The target was 6-carboxy-5,6,7,8-tetrahydropterin synthase. Its binding site comprised a strand near the C-terminus, the tail following that strand, and neighbouring helices and loops.

Target sequence: MPISYLTRIVEFSATHTIRRADWTEEQNVREFGRAAGEHGHRYQCRVTVKGPLAAEAGGVMSLETLDGLLAREITHRLDGRSINQALPEFGLEAGRRLATGEALAVSVWERIAPQLPRGVHLHAVRIQEGPHLYSEYFGEA

Starting minibinder, 64 residues: MKKLRIVINKAEDYRIRVVDGLFIVVKRVDGEEYPVVVYAVDISPRRLPDGRLVIDIDLDDDNQ

Predicted structure:
Amino acid sequence: MPISYLTRIVEFSATHTIRRADWTEEQNVREFGRAAGEHGHRYQCRVTVKGPLAAEAGGVMSLETLDGLLAREITHRLDGRSINQALPEFGLEAGRRLATGEALAVSVWERIAPQLPRGVHLHAVRIQEGPHLYSEYFGEA
Amino acid sequence: MKKLRIVINKAEDYRIRVVDGLFIVVKRVDGEEYPVVVYAVDISPRRLPDGRLVIDIDLDDDNQ
């Protein structure tokens, strides 16, 4: 059976702060500039799944199921919120991830991949933060 | 090895800094500088013929 691809997109507005807890205020401001303060973006998250076509789904998987999963795990968690507060992996404590678009792509992958139907796998997660920058994560090589 | 790609559609200049194991790629857009920040094993920036800046990144598993 050939492998087909399905891409769905959600958008949300969220704020974030990029800071290391193990750095002084001066170090964080020097290295991250304005990003060390709370600021926001209109994000676009593009999720591509792959697998063989399933006749009962009318495609790789049900569109309603995929859209519902993206809404629950991404939009409803993040829209109108701080990423640092909404997702514990991005908290401001020592040892947490920096709340960058690239790290968010990884986090989205980790939250979505285990919830896909049997035989359906993630191909890519893309996070776009503005007109000029996106990060795309492809998982393990 | 986890694979990540960052694409910057409109980058006038860029430079790379490494600070305490953290790769910081500073891009210039409309006269302002913005950091793109990642913990990585290695980064491979390249400019495409259409002018986009692409940064291929090998992630360290410990960055989780």
């Amino acid at each position: 059976m050939p492998i087909s691809y399905l891409t769905r997109i959600v958008e949300f507005s969220a704020t974030h702060t990029i800071r290391r807890a193990d750095w002084t205020e001066e170090q964080n401001v020097r290295e991250f500039g304005r990003a060390a303060g709370e600021h926001g973006h209109r994000y676009q998250c593009r999720v591509t799944v792959k697998g063989p076509l399933a006749a009962e789904a009318g495609g790789v998987m049900s569109l309603e199921t995929l859209d519902g999963l993206l809404a629950r795990e991404i939009t409803h968690r993040l829209d109108g919120r701080s990423i640092n507060q909404a997702l514990p992996e991005f908290g401001l404590e020592a040892g947490r991830r920096l709340a960058t678009g690239e790290a968010l792509a990884v986090s989205v992958w980790e939250r979505i991949a285990p919830q896909l139907p049997r035989g359906v796998h993630l191909h890519a997660v893309r996070i776009q933060e503005g007109p000029h920058l996106y990060s795309e994560y492809f998982g393990e090589a | 090895m986890k694979k990540l790609r960052i694409v910057i559609n409109k980058a006038e200049d860029y430079r790379i800094r490494v600070v305490d194991g953290l790769f910081i790629v500073v891009k210039r857009v409309d006269g302002e500088e913005y950091p793109v920040v990642v913990y990585a094993v290695d980064i491979s920036p390249r400019r495409l013929p259409d002018g986009r800046l692409v940064i291929d990144i090998d992630l360290d598993d410990d960055n989780q």

All structures and binding effects described here were predicted by computation, and none was measured.

In the starting model, the binder's first strand and its flanking residues formed backbone hydrogen bonds along the target from His132 to Ala141. Binder Leu4 and Ile6 rested against target Glu102, while other binder strands met target Arg20, Trp23, Glu31 and Phe32. Each round made substitutions in the template, meaning the best design so far, and was compared with it.

## Round 1: positions 2, 4 and 10

Changing lysine 2 to leucine, leucine 4 to valine and lysine 10 to arginine gave a large predicted loss. In the template, binder Lys2 touched target Tyr137 and Glu140, Leu4 touched target Glu102 and Tyr137, and Lys10 touched target His132. The variant could not be placed reliably. Valine may have been too short to replace Leu4, but its effect was not isolated.

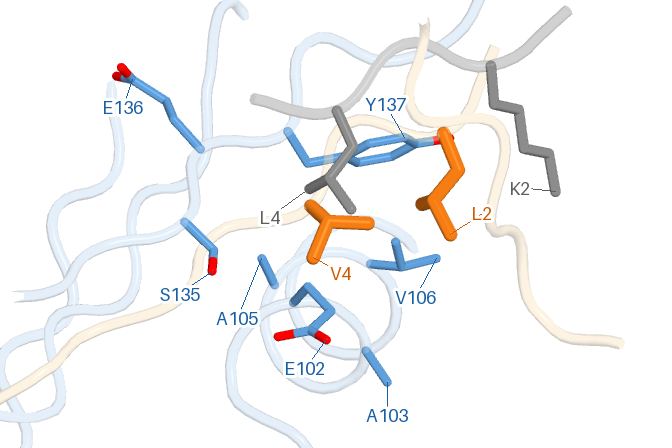
Lysine 2 to leucine and leucine 4 to valine overlaid on the template pose, with old side chains gray, new ones orange and target residues, including Glu102 and Tyr137, blue. Only one of the repeated predictions is pictured each time, with dashes for its possible hydrogen bonds; the discussion ignores those that don't recur across predictions.

## Round 2: positions 3, 6 and 10

Lysine 3 to valine, isoleucine 6 to glutamine and lysine 10 to asparagine were together predicted to be severely damaging. Binder Lys3 had made backbone bonds to target Phe138 and Gly139, Ile6 had lain against target Glu102 and Ser135, and Lys10 against target His132. No dependable complex emerged. One possible cause was placing polar glutamine where isoleucine had supplied nonpolar packing.

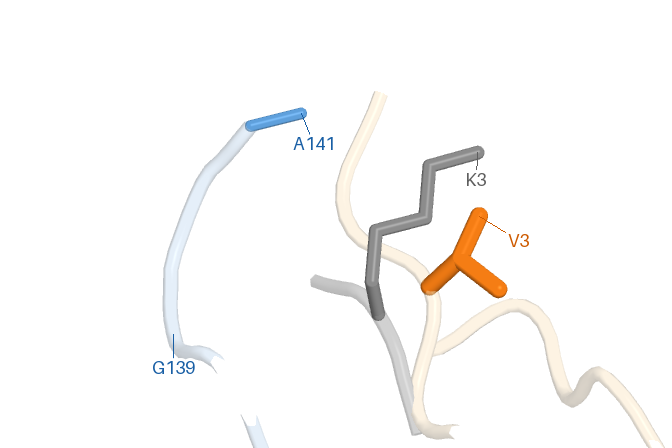
Lysine 3 to valine overlaid on the template pose, near target Gly139 and Ala141.

## Round 3: positions 2, 7 and 38

Predicted affinity was far lower after changing lysine 2 to arginine, valine 7 to alanine and valine 38 to leucine. Binder Lys2 had met the target's tail, Val7 had paired with and leaned on target Tyr134, and Val38 had touched target Glu102. Alanine could have left the tyrosine ring uncovered, or leucine could have crowded Glu102, but the variant's pose was too uncertain to tell.

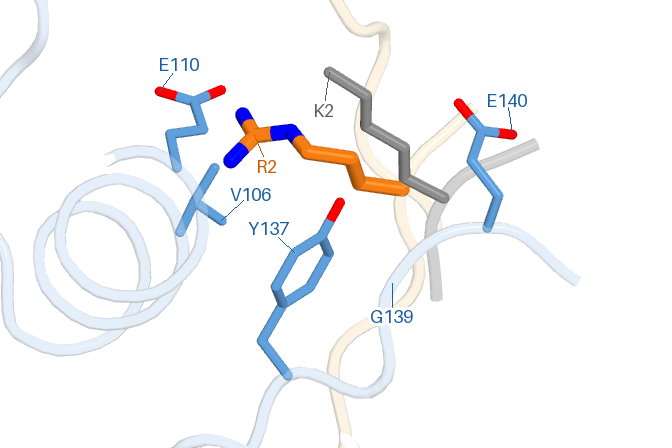
Lysine 2 to arginine overlaid on the template pose, near target Tyr137 and Glu140.

## Round 4: position 4

Leucine 4 to phenylalanine alone produced a large predicted loss. Binder Leu4 had fitted against both target Glu102 on a helix and Tyr137 on the paired strand, and the variant had no trustworthy pose. Since phenylalanine is also hydrophobic, the likely problem was shape: a broad, rigid ring in a space suited to leucine.

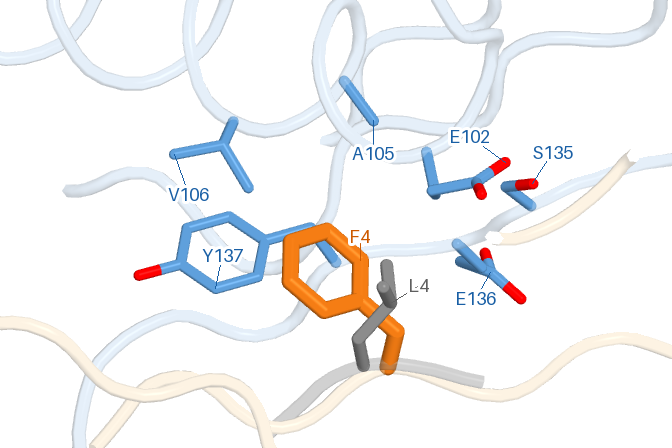
Leucine 4 to phenylalanine overlaid on the template pose, near target Glu102, Val106 and Tyr137.

## Round 5: position 27

Lysine 27 to tyrosine was predicted to be advantageous. On the binder's third strand, Lys27 had only grazed target His132, whereas tyrosine lay against it and formed a hydrogen bond. A ring bearing a hydroxyl suits histidine's flat, polar side chain, which plausibly explained the gain.

Elsewhere, binder Ile6 lost contact with target Ser135, Lys10 left target His132, and Val37 lost its backbone bond to target Glu102. The Tyr27 variant became the template.

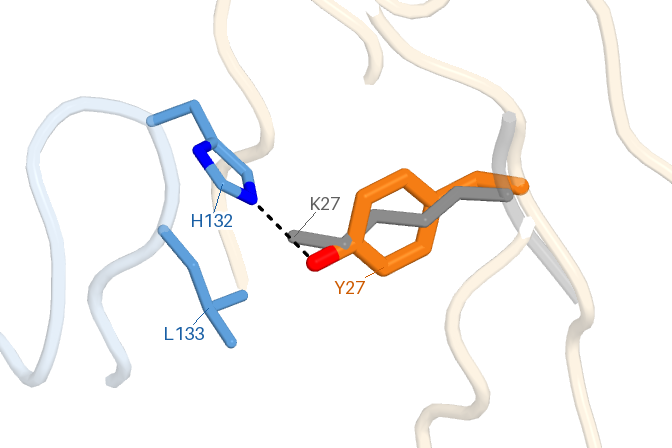
Lysine 27 to tyrosine beside target His132 and Leu133.

## Round 6: positions 3, 4 and 8

A large predicted loss followed lysine 3 to tryptophan, leucine 4 to histidine and isoleucine 8 to tyrosine. Binder Lys3 had paired with the target's tail, Leu4 had contacted target Glu102 and Tyr137, and Ile8 had only brushed target His132 and Leu133. The variant found no reliable placement. A ring at position 4 was a reasonable suspect given round 4, although either of the other bulky residues could have contributed.

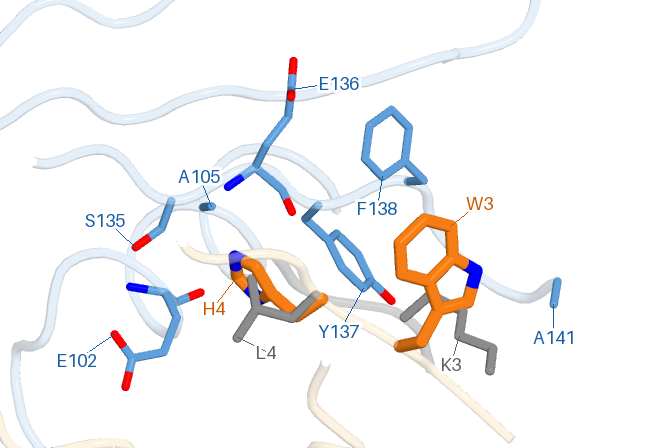
Leucine 4 to histidine and lysine 3 to tryptophan, with target Glu102, Tyr137, Phe138 and Ala141.

## Round 7: positions 2, 17 and 37

The combination of lysine 2 to arginine, arginine 17 to methionine and valine 37 to leucine was predicted to be strongly damaging. Binder position 2 kept its contact with target Tyr137. Leu37 retained target Phe32, reached target Ile18 and Thr100, and made a backbone bond to target Glu102. Binder Met17, however, scarcely reached target Glu31, with which arginine had formed a salt bridge. Losing that charge pair may have outweighed the added packing, or the larger leucine may itself have fitted poorly.

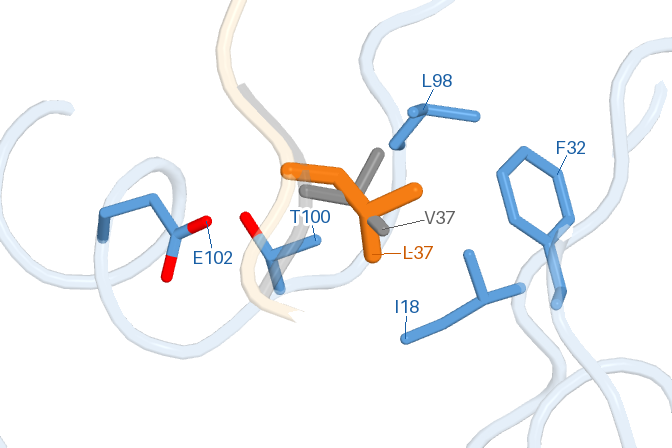
Valine 37 to leucine among target Ile18, Phe32, Thr100 and Glu102.

## Round 8: positions 4, 39 and 59

With leucine 4 to arginine, tyrosine 39 to isoleucine and leucine 59 to tyrosine, predicted affinity was lower. Binder Arg4 kept target Tyr137 but exchanged Glu102 for Val106. Ile39 still touched target Leu98 but lacked the hydroxyl to bond with target Arg20, and Tyr59 gave up leucine's contact with target Tyr137.

Binder Arg5 gained a salt bridge to target Glu136, while Lys3 left target Ala141 and both Ile6 and Val38 left target Glu102. Looser packing around Glu102 may have contributed to the loss.

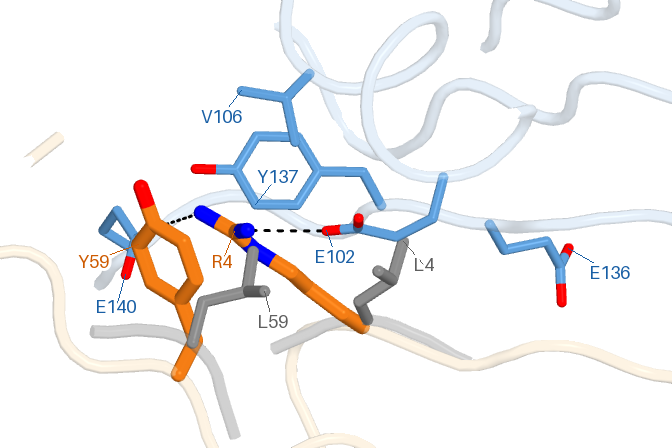
Leucine 4 to arginine and leucine 59 to tyrosine, with target Glu102, Val106 and Tyr137.

## Round 9: positions 5, 19 and 38

Arginine 5 to asparagine, valine 19 to tyrosine and valine 38 to lysine brought a large predicted loss. Binder Arg5 had paired with the backbone of target Glu136 and touched Phe138, Val19 had nestled against target Trp23 and Glu31, and Val38 had met target Glu102. The new contacts could not be established. Asparagine's weak preference for strands and the extra bulk at either valine site were all possible causes.

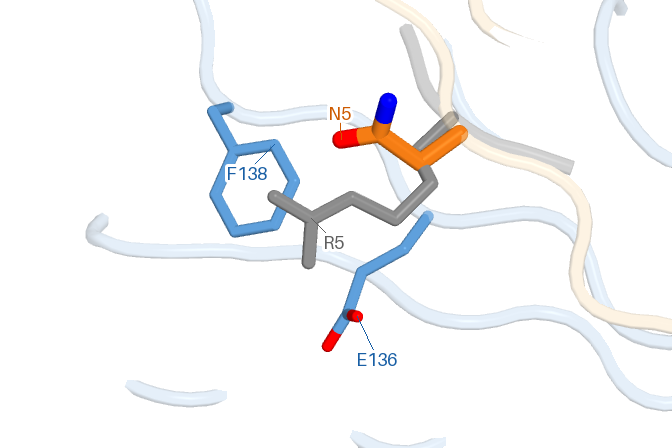
Arginine 5 to asparagine overlaid on the template pose, near target Glu136 and Phe138.

## Round 10: position 20

Aspartate 20 to isoleucine was predicted to be highly damaging. From a binder loop, Asp20 had formed a hydrogen bond with target Trp23, and in the starting model it had made a salt bridge with target Arg20. Isoleucine's side chain can do neither, and the variant lacked a credible pose. The loop probably needed aspartate for these polar contacts or for its own shape.

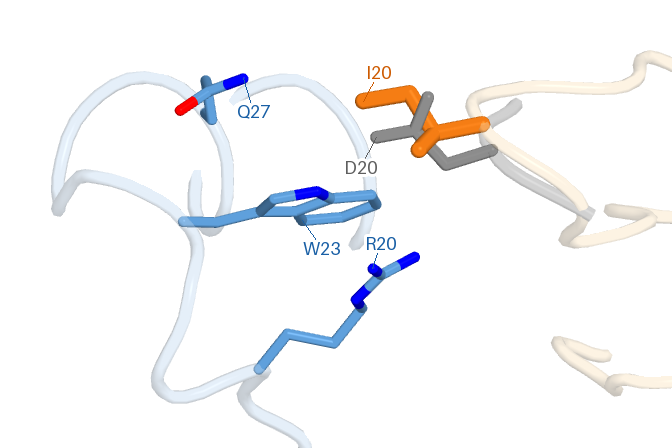
Aspartate 20 to isoleucine overlaid on the template pose, near target Arg20, Trp23 and Gln27.

## Round 11: position 17

Arginine 17 to lysine was predicted to be tolerated, with essentially no change. Both residues formed a salt bridge from the binder's second strand to target Glu31, suggesting that positive charge mattered more than the group carrying it. The template kept Arg17.

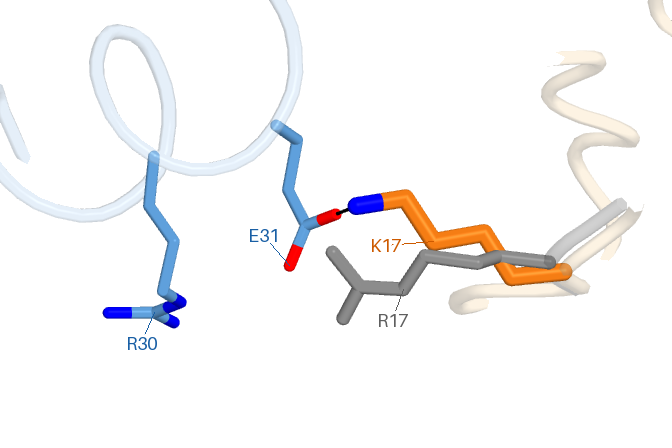
Arginine 17 to lysine beside target Arg30 and Glu31.

## Round 12: position 2

Lysine 2 to asparagine gave a predicted gain. Binder Lys2 had touched target Tyr137, yet asparagine made no lasting target contact, so its own contacts did not explain the result. Binder Leu4 now reached target Val106, and Arg5 formed a salt bridge with target Glu136. Meanwhile, binder Val38 drew away from target Glu102, and Tyr39 from target Arg20 and Leu98. The benefit may have come from reseating the first strand. Asn2 was carried forward.

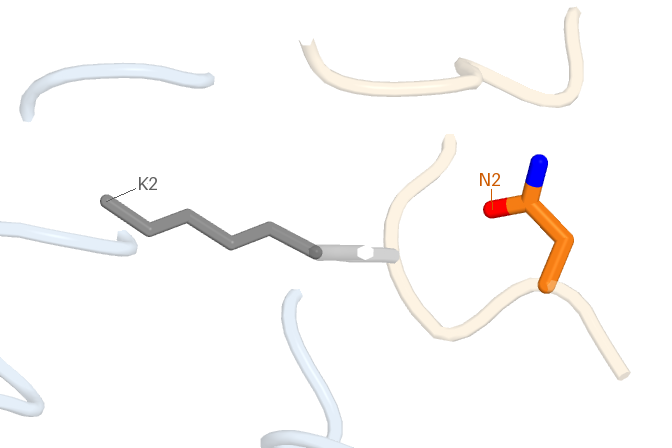
Lysine 2 to asparagine, with the old binder overlaid on the new pose and no target residue close enough to draw.

## Round 13: positions 3, 9 and 22

Predicted affinity was higher with lysine 3 to arginine, asparagine 9 to glutamate and leucine 22 to isoleucine. Binder Arg3 stayed paired with target Phe138 and added hydrogen bonds to the backbone of Phe138 and Gly139, while giving up packing against Gly139 and Ala141. Binder Glu9 kept the backbone pairing with target His132, lost a bond to Pro131, and shifted its packing from His132 to Tyr134. Binder Ile22 retained target Phe32 and exchanged Leu98 for Arg20.

The round did not separate these effects, and all three substitutions entered the template.

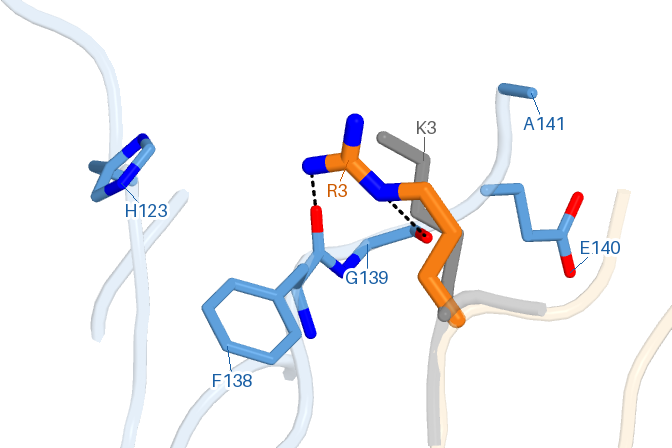
Lysine 3 to arginine beside target Phe138, Gly139 and Ala141.

## Round 14: position 38

Valine 38 to histidine caused a large predicted loss. Binder Val38, on the fourth strand, had been only marginally in contact with target Glu102. Histidine pressed against that residue, but binder Leu4 lost target Val106, and Arg5 lost its packing and salt bridge with target Glu136. The larger side chain may have levered the first strand out of its preferred position.

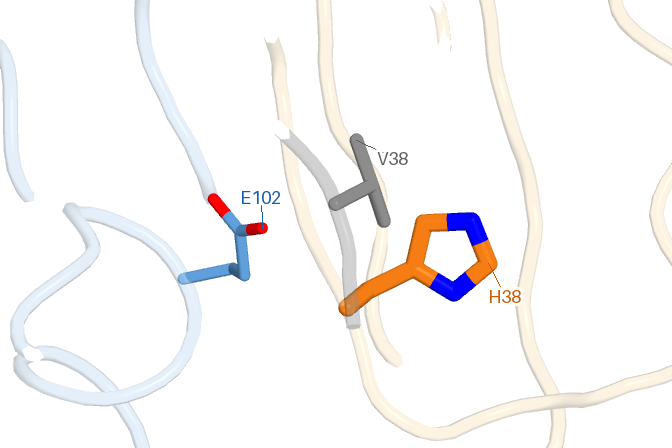
Valine 38 to histidine beside target Glu102.

## Round 15: position 2

Changing asparagine 2 to arginine left predicted affinity about the same. Where asparagine had no stable partner, arginine touched target Tyr137 and formed a salt bridge with target Glu140. The cost of ordering a long side chain near the chain end may have offset these contacts. The result also argued against removal of positive charge as the explanation for round 12. Asn2 stayed.

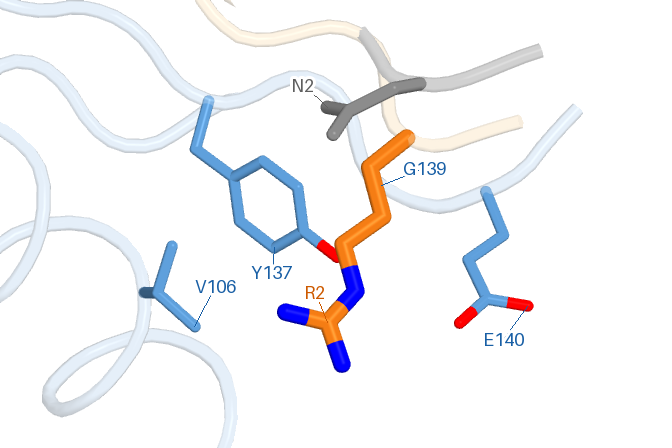
Asparagine 2 to arginine beside target Tyr137 and Glu140.

## Round 16: position 3

Returning arginine 3 to lysine was predicted to be tolerated, with no clear gain or loss. Lysine preserved the backbone pairing with target Phe138 and replaced arginine's extra hydrogen bonds with packing against target Gly139 and Ala141. This suggested that the gain in round 13 came from binder Glu9, Ile22 or both. The template retained Arg3.

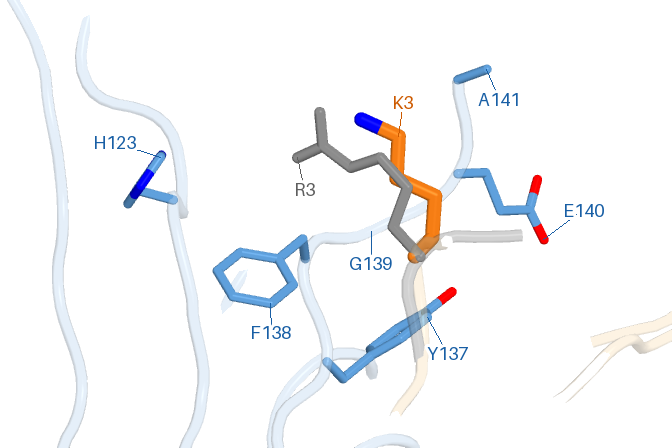
Arginine 3 to lysine beside target Phe138, Gly139 and Ala141.

## The resulting design

The best design was the round 13 variant, whose predicted affinity was far higher than that of the start. It carried lysine 2 to asparagine, lysine 3 to arginine, asparagine 9 to glutamate, leucine 22 to isoleucine and lysine 27 to tyrosine.

Final sequence: MNRLRIVIEKAEDYRIRVVDGIFIVVYRVDGEEYPVVVYAVDISPRRLPDGRLVIDIDLDDDNQ

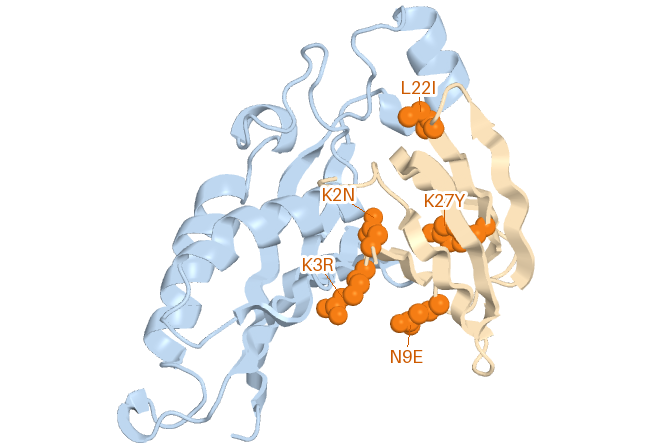
The whole final complex, with the target pale blue, the binder pale orange and side chains that differ from the start as orange spheres.

## What the predictions favored

The predictions favored a binder whose backbone paired with target Phe138, Glu136, Tyr134 and His132 through positions 3, 5, 7 and 9. Along that stretch, the best design placed Leu4 against target Glu102, Val106 and Tyr137, Arg5 opposite target Glu136, and branched, nonpolar Ile6 and Val7 against target Glu102 and Tyr134, respectively. Position 3 accepted lysine or arginine, and position 2 asparagine or arginine. Tyrosine was preferred to lysine at position 27, although its contact with target His132 was not a steady feature of the final model.

Across the rest of the site, the favored binder offered a positive charge at position 17 for target Glu31 and aspartate at position 20 for target Arg20 and Trp23. Compact nonpolar residues covered the target's rings, with Val19 on Trp23 and Ile22, Ile24 and Val37 around Phe32.

The clearest things to avoid were phenylalanine at binder position 4, isoleucine at 20 and histidine at 38, each predicted to be severely damaging on its own. Combinations that disturbed the first strand's nonpolar residues or removed the charge at position 17 were also disfavored, even when they added contacts elsewhere.